Mutating a minibinder against a Chitinophagaceae diphosphokinase

The target was 2-amino-4-hydroxy-6-hydroxymethyldihydropteridine diphosphokinase from Chitinophagaceae.

Target sequence: MENKVNVVYLIIGTNLGNKAANLATAKEKIKQKIGSIEQSSSVYETEPWGLSEQPRFYNQVLRIHTPLNAIDTLARIHEIEEEMGRVRQEKYGARIIDIDILFFNEEVIHSPTLIVPHPRISERNFVLVPLEEIAGSFMHPVLNRSVTTLLQQCTDVLTVKKTDIPITQ

Starting binder: GETEEDREDRRALEEFFEEYGIRGYPPIYLDDYVELKRRLRELRRRREETGDESLDEEIDAVERSIDYFLRQFFRGPPEEYRGLI

Here is the predicted structure of the unmutated complex.
Amino acid sequence: MENKVNVVYLIIGTNLGNKAANLATAKEKIKQKIGSIEQSSSVYETEPWGLSEQPRFYNQVLRIHTPLNAIDTLARIHEIEEEMGRVRQEKYGARIIDIDILFFNEEVIHSPTLIVPHPRISERNFVLVPLEEIAGSFMHPVLNRSVTTLLQQCTDVLTVKKTDIPITQ
Amino acid sequence: GETEEDREDRRALEEFFEEYGIRGYPPIYLDDYVELKRRLRELRRRREETGDESLDEEIDAVERSIDYFLRQFFRGPPEEYRGLI
Repeated sequence: MENKVNVVYLIIGTNLGNKAANLATAKEKIKQKIGSIEQSSSVYETEPWGLSEQPRFYNQVLRIHTPLNAIDTLARIHEIEEEMGRVRQEKYGARIIDIDILFFNEEVIHSPTLIVPHPRISERNFVLVPLEEIAGSFMHPVLNRSVTTLLQQCTDVLTVKKTDIPITQ
Repeated sequence: GETEEDREDRRALEEFFEEYGIRGYPPIYLDDYVELKRRLRELRRRREETGDESLDEEIDAVERSIDYFLRQFFRGPPEEYRGLI
């Protein structure tokens, strides 16, 4: 039985320190531990969610090819996030990098440790804007709407602006 | 059946979601959270009873799973939900 190449959409996000460098480091670790990055969206800047005094986020969506299944992919994501750390090294301090699985193939996975597709995609324009850039025609396997349609129907008012950060590296 | 501890954990998450206006989630997601918390409670009891330091890695893994679960629903700072872990 031949190994299958799985197609995974991830979103990476950071609002701490040198944000562009954090994204680049995360992408390097993804290449090392998870799989090849086939396409990257532009980097987008968004306001932080809530009313706390947080810096603005950079977010970028990646299309990945990996031989790993979803559970093993998540395990590698946790390793990367732990390696990059948290502010002040506090157990529940803000993470230097957030990596979330948006889609894993066209699979629908529900377990205590992993929900795929990401349960809140349709409500978050900071996800939908960069995702639409590289996967607008992709059909959400549960909602049965394209990413473009989900973005059109999204009522999120959070400002999302494309940056000049180079997509590569 | 749920134990009283399970019901307390379920209520805590429901109250958190209500406080932050998180709506529209299927009830099965509460079951997911309760299952993770049950596992964490069991591991913490064993750790305290036995002093077995090898359990620390398993505890950390379950705590990371709960952190990841909460992050999917709550976009604010982790400090706001640390009491749910």

All structures and effects described here came from computation, not from experiment.

1. I28L left predicted binding about the same as in the starting binder, which remained the template. Both side chains lay against target H110 from helix 2, suggesting that the branching of this hydrophobic residue mattered little.

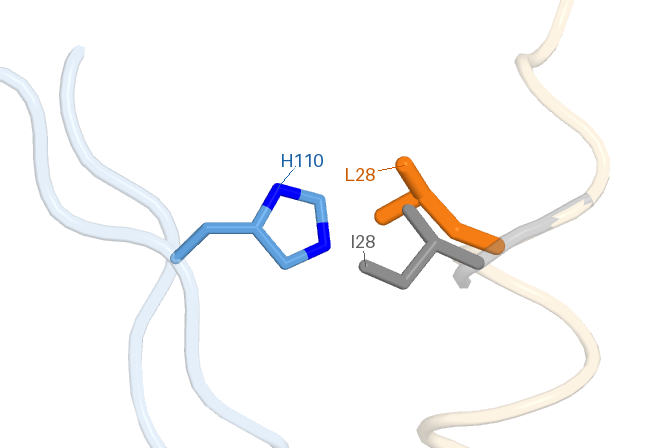
I28L beside target H110, with the old side chain gray, the new one orange and the target residue blue. Only one of the repeated predictions is pictured each time, with dashes for its possible hydrogen bonds; only those that persist from model to model count as bonds in the text.

2. I22L, Y29L, R71Q and R75N together were predicted to diminish binding greatly. In helix 3, neutral Q71 gave up arginine's salt bridges to target E81, D98 and D100, a plausible major cost. Loop residue N75 lost target W49 and D98, while L29 lost target H110 and P119. New hydrogen bonds from N75 to target T46 and N59, and packing of L22 against target W49 and R120, evidently did not compensate.

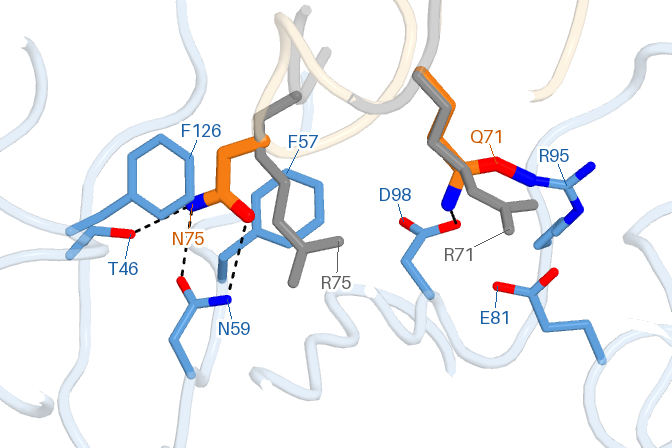
R75N and R71Q, with the old binder laid onto the new pose, near target T46, N59, E81 and D98.

3. D32F outperformed the template in silico and replaced it. Aspartate in helix 2 had hydrogen-bonded to target H110 and touched P112, whereas phenylalanine spread across target H110, S111, P112 and I115. Binder F69 also reached target I115, although binder I28 and Y29 left target H110. Covering this partly hydrophobic patch was apparently worth more than the hydrogen bond.

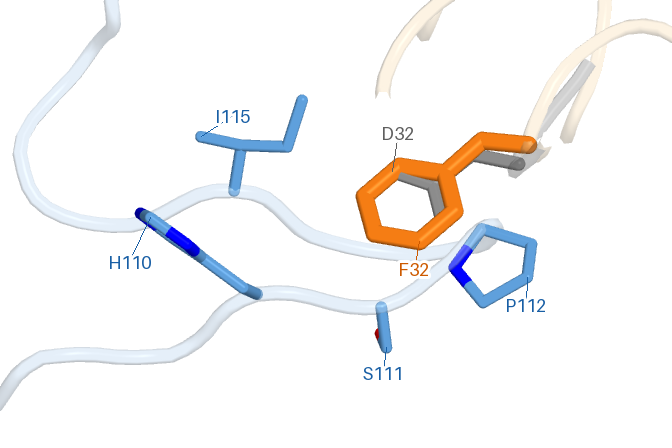
D32F with target H110, S111, P112 and I115.

4. I85L was computed to be neutral and was not kept. At the binder's C-terminus, leucine rested on target Y92 as isoleucine had, so either seemed an adequate partner for the ring.

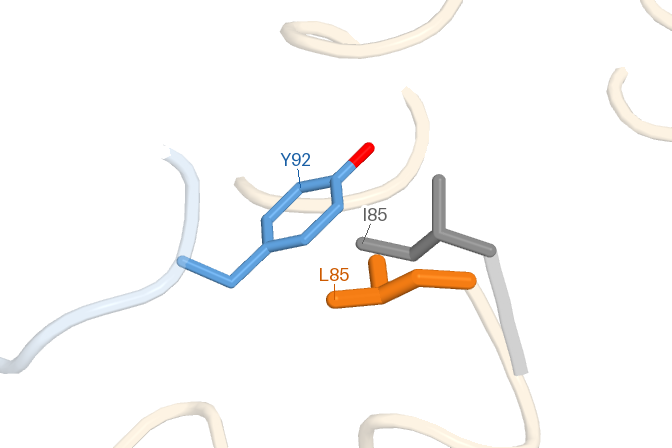
I85L beside target Y92.

5. D60I performed on a par with the template in silico and was set aside. The aspartate in helix 3 had only grazed target K91, and isoleucine found no lasting partner, consistent with a position on the fringe of the interface.

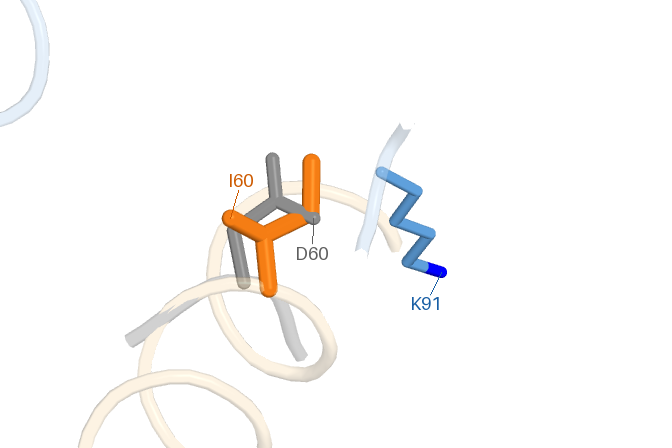
D60I near target K91.

6. Y68R was computed to be strongly unfavorable. Tyrosine in helix 3 had packed against target L74 and H78. Arginine kept H78 and formed a salt bridge with target E82, but lost L74 and brought its positive charge close to target R95. Lost hydrophobic packing and repulsion probably outweighed the new ion pair.

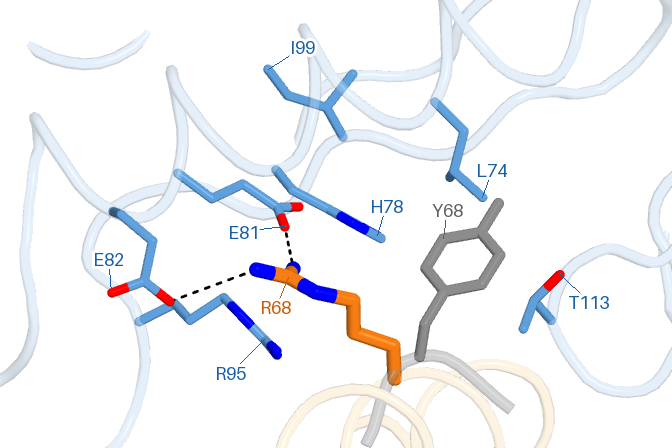
Y68R among target L74, H78, E82 and R95.

7. The design with Y29E, F32V, R71K and E80I underperformed by a wide margin in silico. Binder E29 lost target P119, the smaller V32 no longer reached target H110, and I80 gave up a hydrogen bond to target S52. K71 still paired with target E81 and D100 but not D98, perhaps because lysine lacks arginine's broad charged group. The individual costs could not be separated.

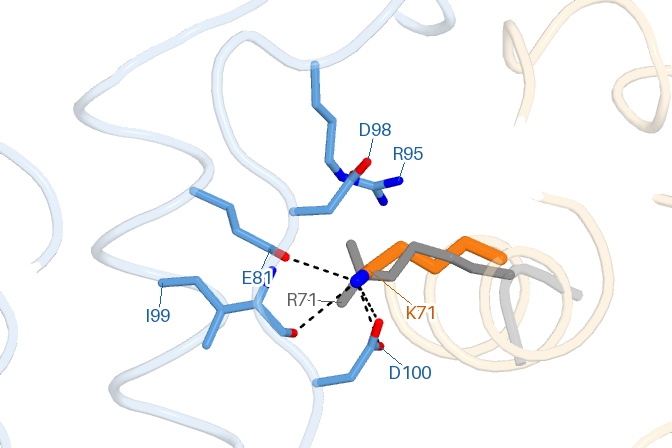
R71K with target E81, R95, D98, I99 and D100.

8. Combining Q72S, P77L, E79D and I85V made little difference to predicted binding, so the template stood. S72 stayed in touch with target H118 and P119, and V85 with target Y92. L77 traded target S52 and Q54 for W49, while D79 lost both a salt bridge to target R88 and proximity to the like-charged target E90. Gains and losses may have cancelled.

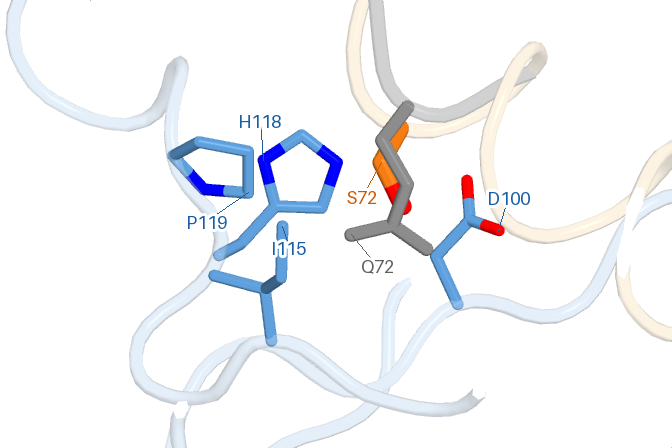
Q72S with target D100, I115, H118 and P119.

9. On its own, I85V was predicted neither to boost nor to diminish binding, and was not adopted. The shorter valine still reached target Y92, suggesting that isoleucine's extra carbon added little.

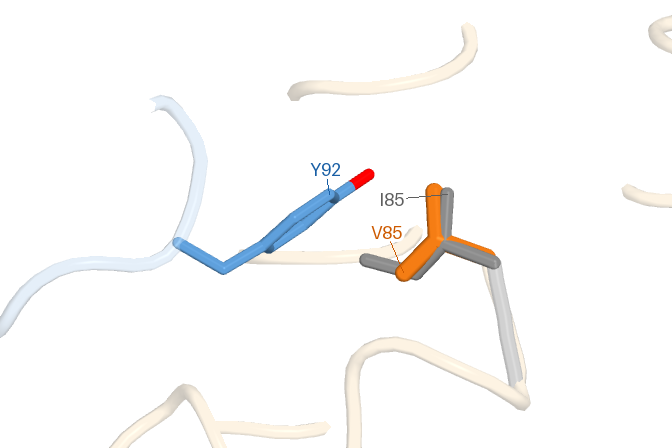
I85V beside target Y92.

10. D67K was predicted to diminish binding. Aspartate in helix 3 had formed salt bridges with target R86 and R95, whereas lysine made no stable contact, and binder E63 also lost its pairing with target K91. This basic stretch of the target likely preferred an acidic partner.

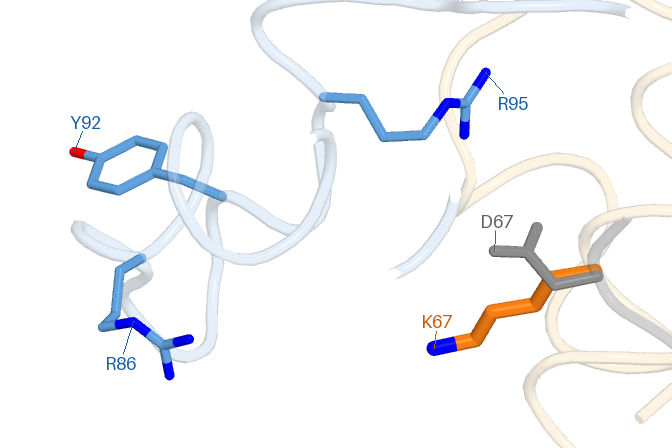
D67K near target R86, Y92 and R95.

11. E35R, Y68L, F73A and F74M were computed to be highly unfavorable as a set. The binder could not be placed reliably, so its new contacts were unknown. In the template, Y68 had covered target L74 and H78, F73 target P119 and R120, and F74 target W49. Removing those rings together was a likely cause, though the charge reversal beside target P112 may have contributed.

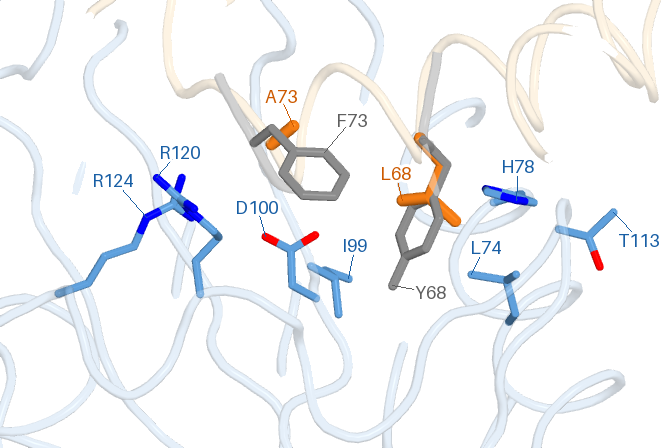
Y68L and F73A, laid onto the earlier design's pose, near target L74, H78, R120 and R124.

12. Y20H, F74Y, R75P and Y81R were together predicted to boost binding, and all four entered the template. In the loop after helix 3, Y74 kept target W49 and added G50, while P75 kept target W49 and F126 and added R124. Proline may have stiffened the loop and removed an unhelpful positive charge near that arginine. H20 touched target L51 as tyrosine had, and R81 had no consistent partner. No single mutation could be credited.

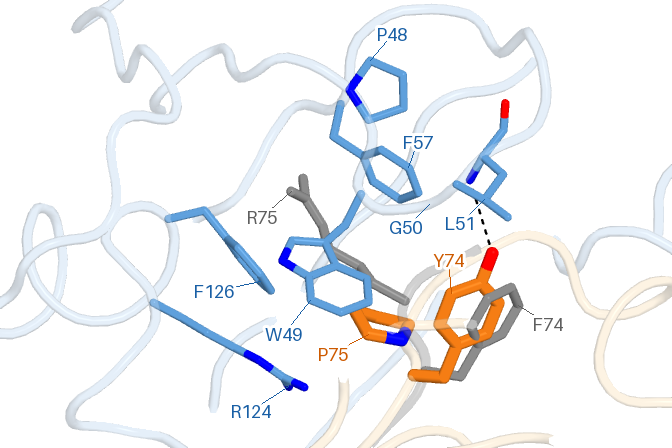
R75P and F74Y with target W49, G50, R124 and F126.

13. I85V, made on the new template, matched it in silico and was not carried forward. Valine again preserved the contact with target Y92, with no other contacts changing.

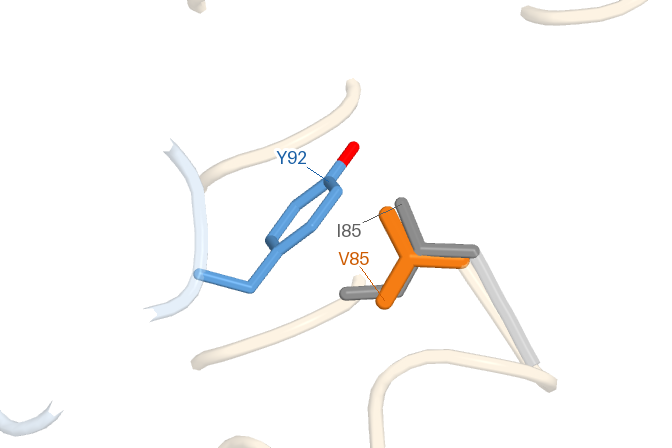
I85V next to target Y92.

14. With Y68Q, Y74H, E80S and R82S, the design underperformed severely in silico. Q68 held on to target H78 but lost L74, D100 and a hydrogen bond to the I101 backbone. H74 let go of target W49 and G50, S80 lost its hydrogen bonding to target S52, and S82 only brushed target Y92. The change at 68 was a reasonable suspect given Y68R, but the losses were widespread.

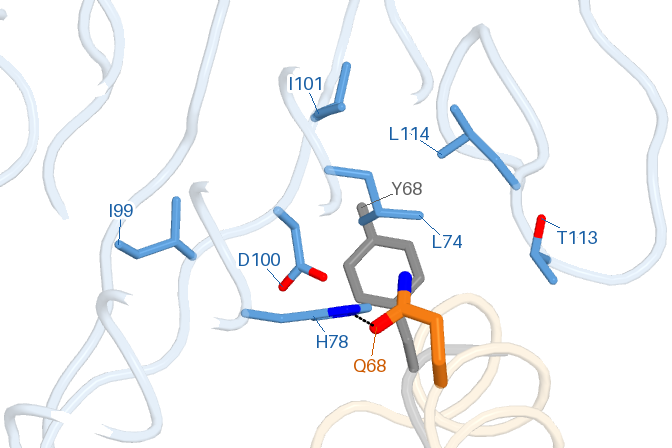
Y68Q with target L74, H78, D100 and I101.

15. E79D was computed to be neither favorable nor unfavorable, leaving the template unchanged. Glutamate in helix 4 had only skimmed target R88, Y92 and A94. D79 gained a backbone-to-backbone hydrogen bond with Y92 while binder E63 lost its hydrogen bond to that residue, possibly an even trade.

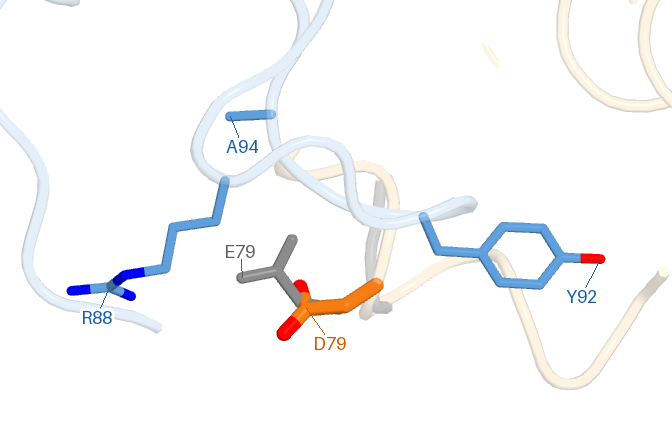
E79D near target R88, Y92 and A94.

16. G24D had no appreciable effect on predicted binding and was dropped. Both glycine and aspartate made only glancing contact with target R120 from this binder loop, so the added charge produced no salt bridge.

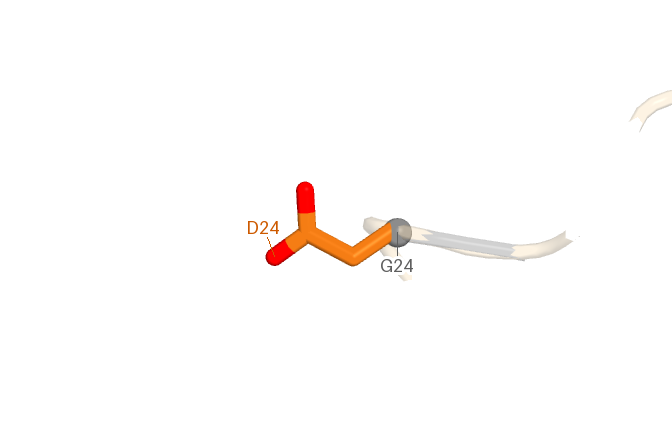
G24D, with no target residue close enough to be drawn.

17. F32L, L36F, F73K and E80I were predicted to diminish binding sharply. No dependable model of the complex emerged, so only the old contacts offered clues. F32 had covered the target patch around P112, with L36 alongside, and E80 had hydrogen-bonded to target S52. F73 had lain across target I115, P119 and R120, where lysine would presumably meet both nonpolar surface and a like charge.

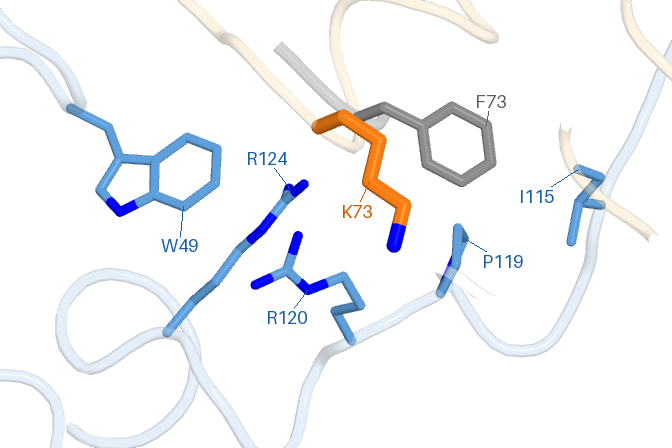
F73K with target W49, I115, P119, R120 and R124.

The best binder overall was design 12, carrying Y20H, D32F, F74Y, R75P and Y81R. It far outperformed the starting binder in silico, and its interface was modelled with confidence.

Final binder: GETEEDREDRRALEEFFEEHGIRGYPPIYLDFYVELKRRLRELRRRREETGDESLDEEIDAVERSIDYFLRQFYPGPPEERRGLI

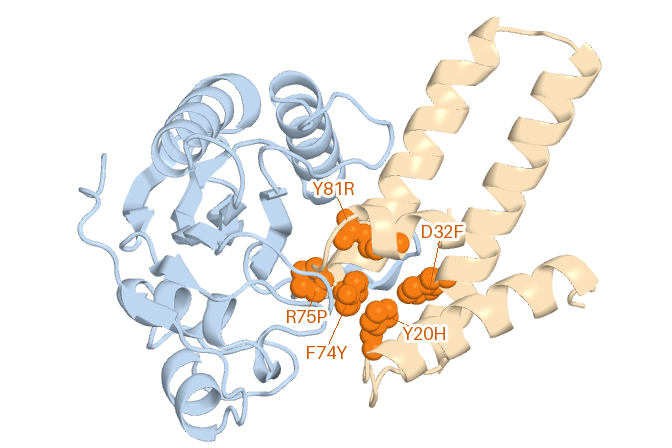
The final complex, with the target pale blue, the binder pale orange and side chains that differ from the start as orange spheres.

For this target, the predictions favored aromatic packing alongside well-matched charges. Single mutations gave the clearest evidence: phenylalanine at binder position 32 over target H110, S111, P112 and I115, tyrosine at 68 against target L74 and H78, and aspartate at 67 facing target R95. Grouped mutations pointed less directly to arginine at 71 for target E81, D98 and D100, and phenylalanine at 73 on target I115, P119 and R120. The preferred design also placed Y74 and P75 against target W49, and retained Y29 on target I115 and P119 and E80 at target S52.

The predictions disfavored positive charge at binder positions 67 and 68, as well as every combination that removed R71 or the ring at 32, 68 or 73. Similar aliphatic residues at 28 and 85, and the changes tried at 24, 60 and 79, were tolerated but offered no predicted gain.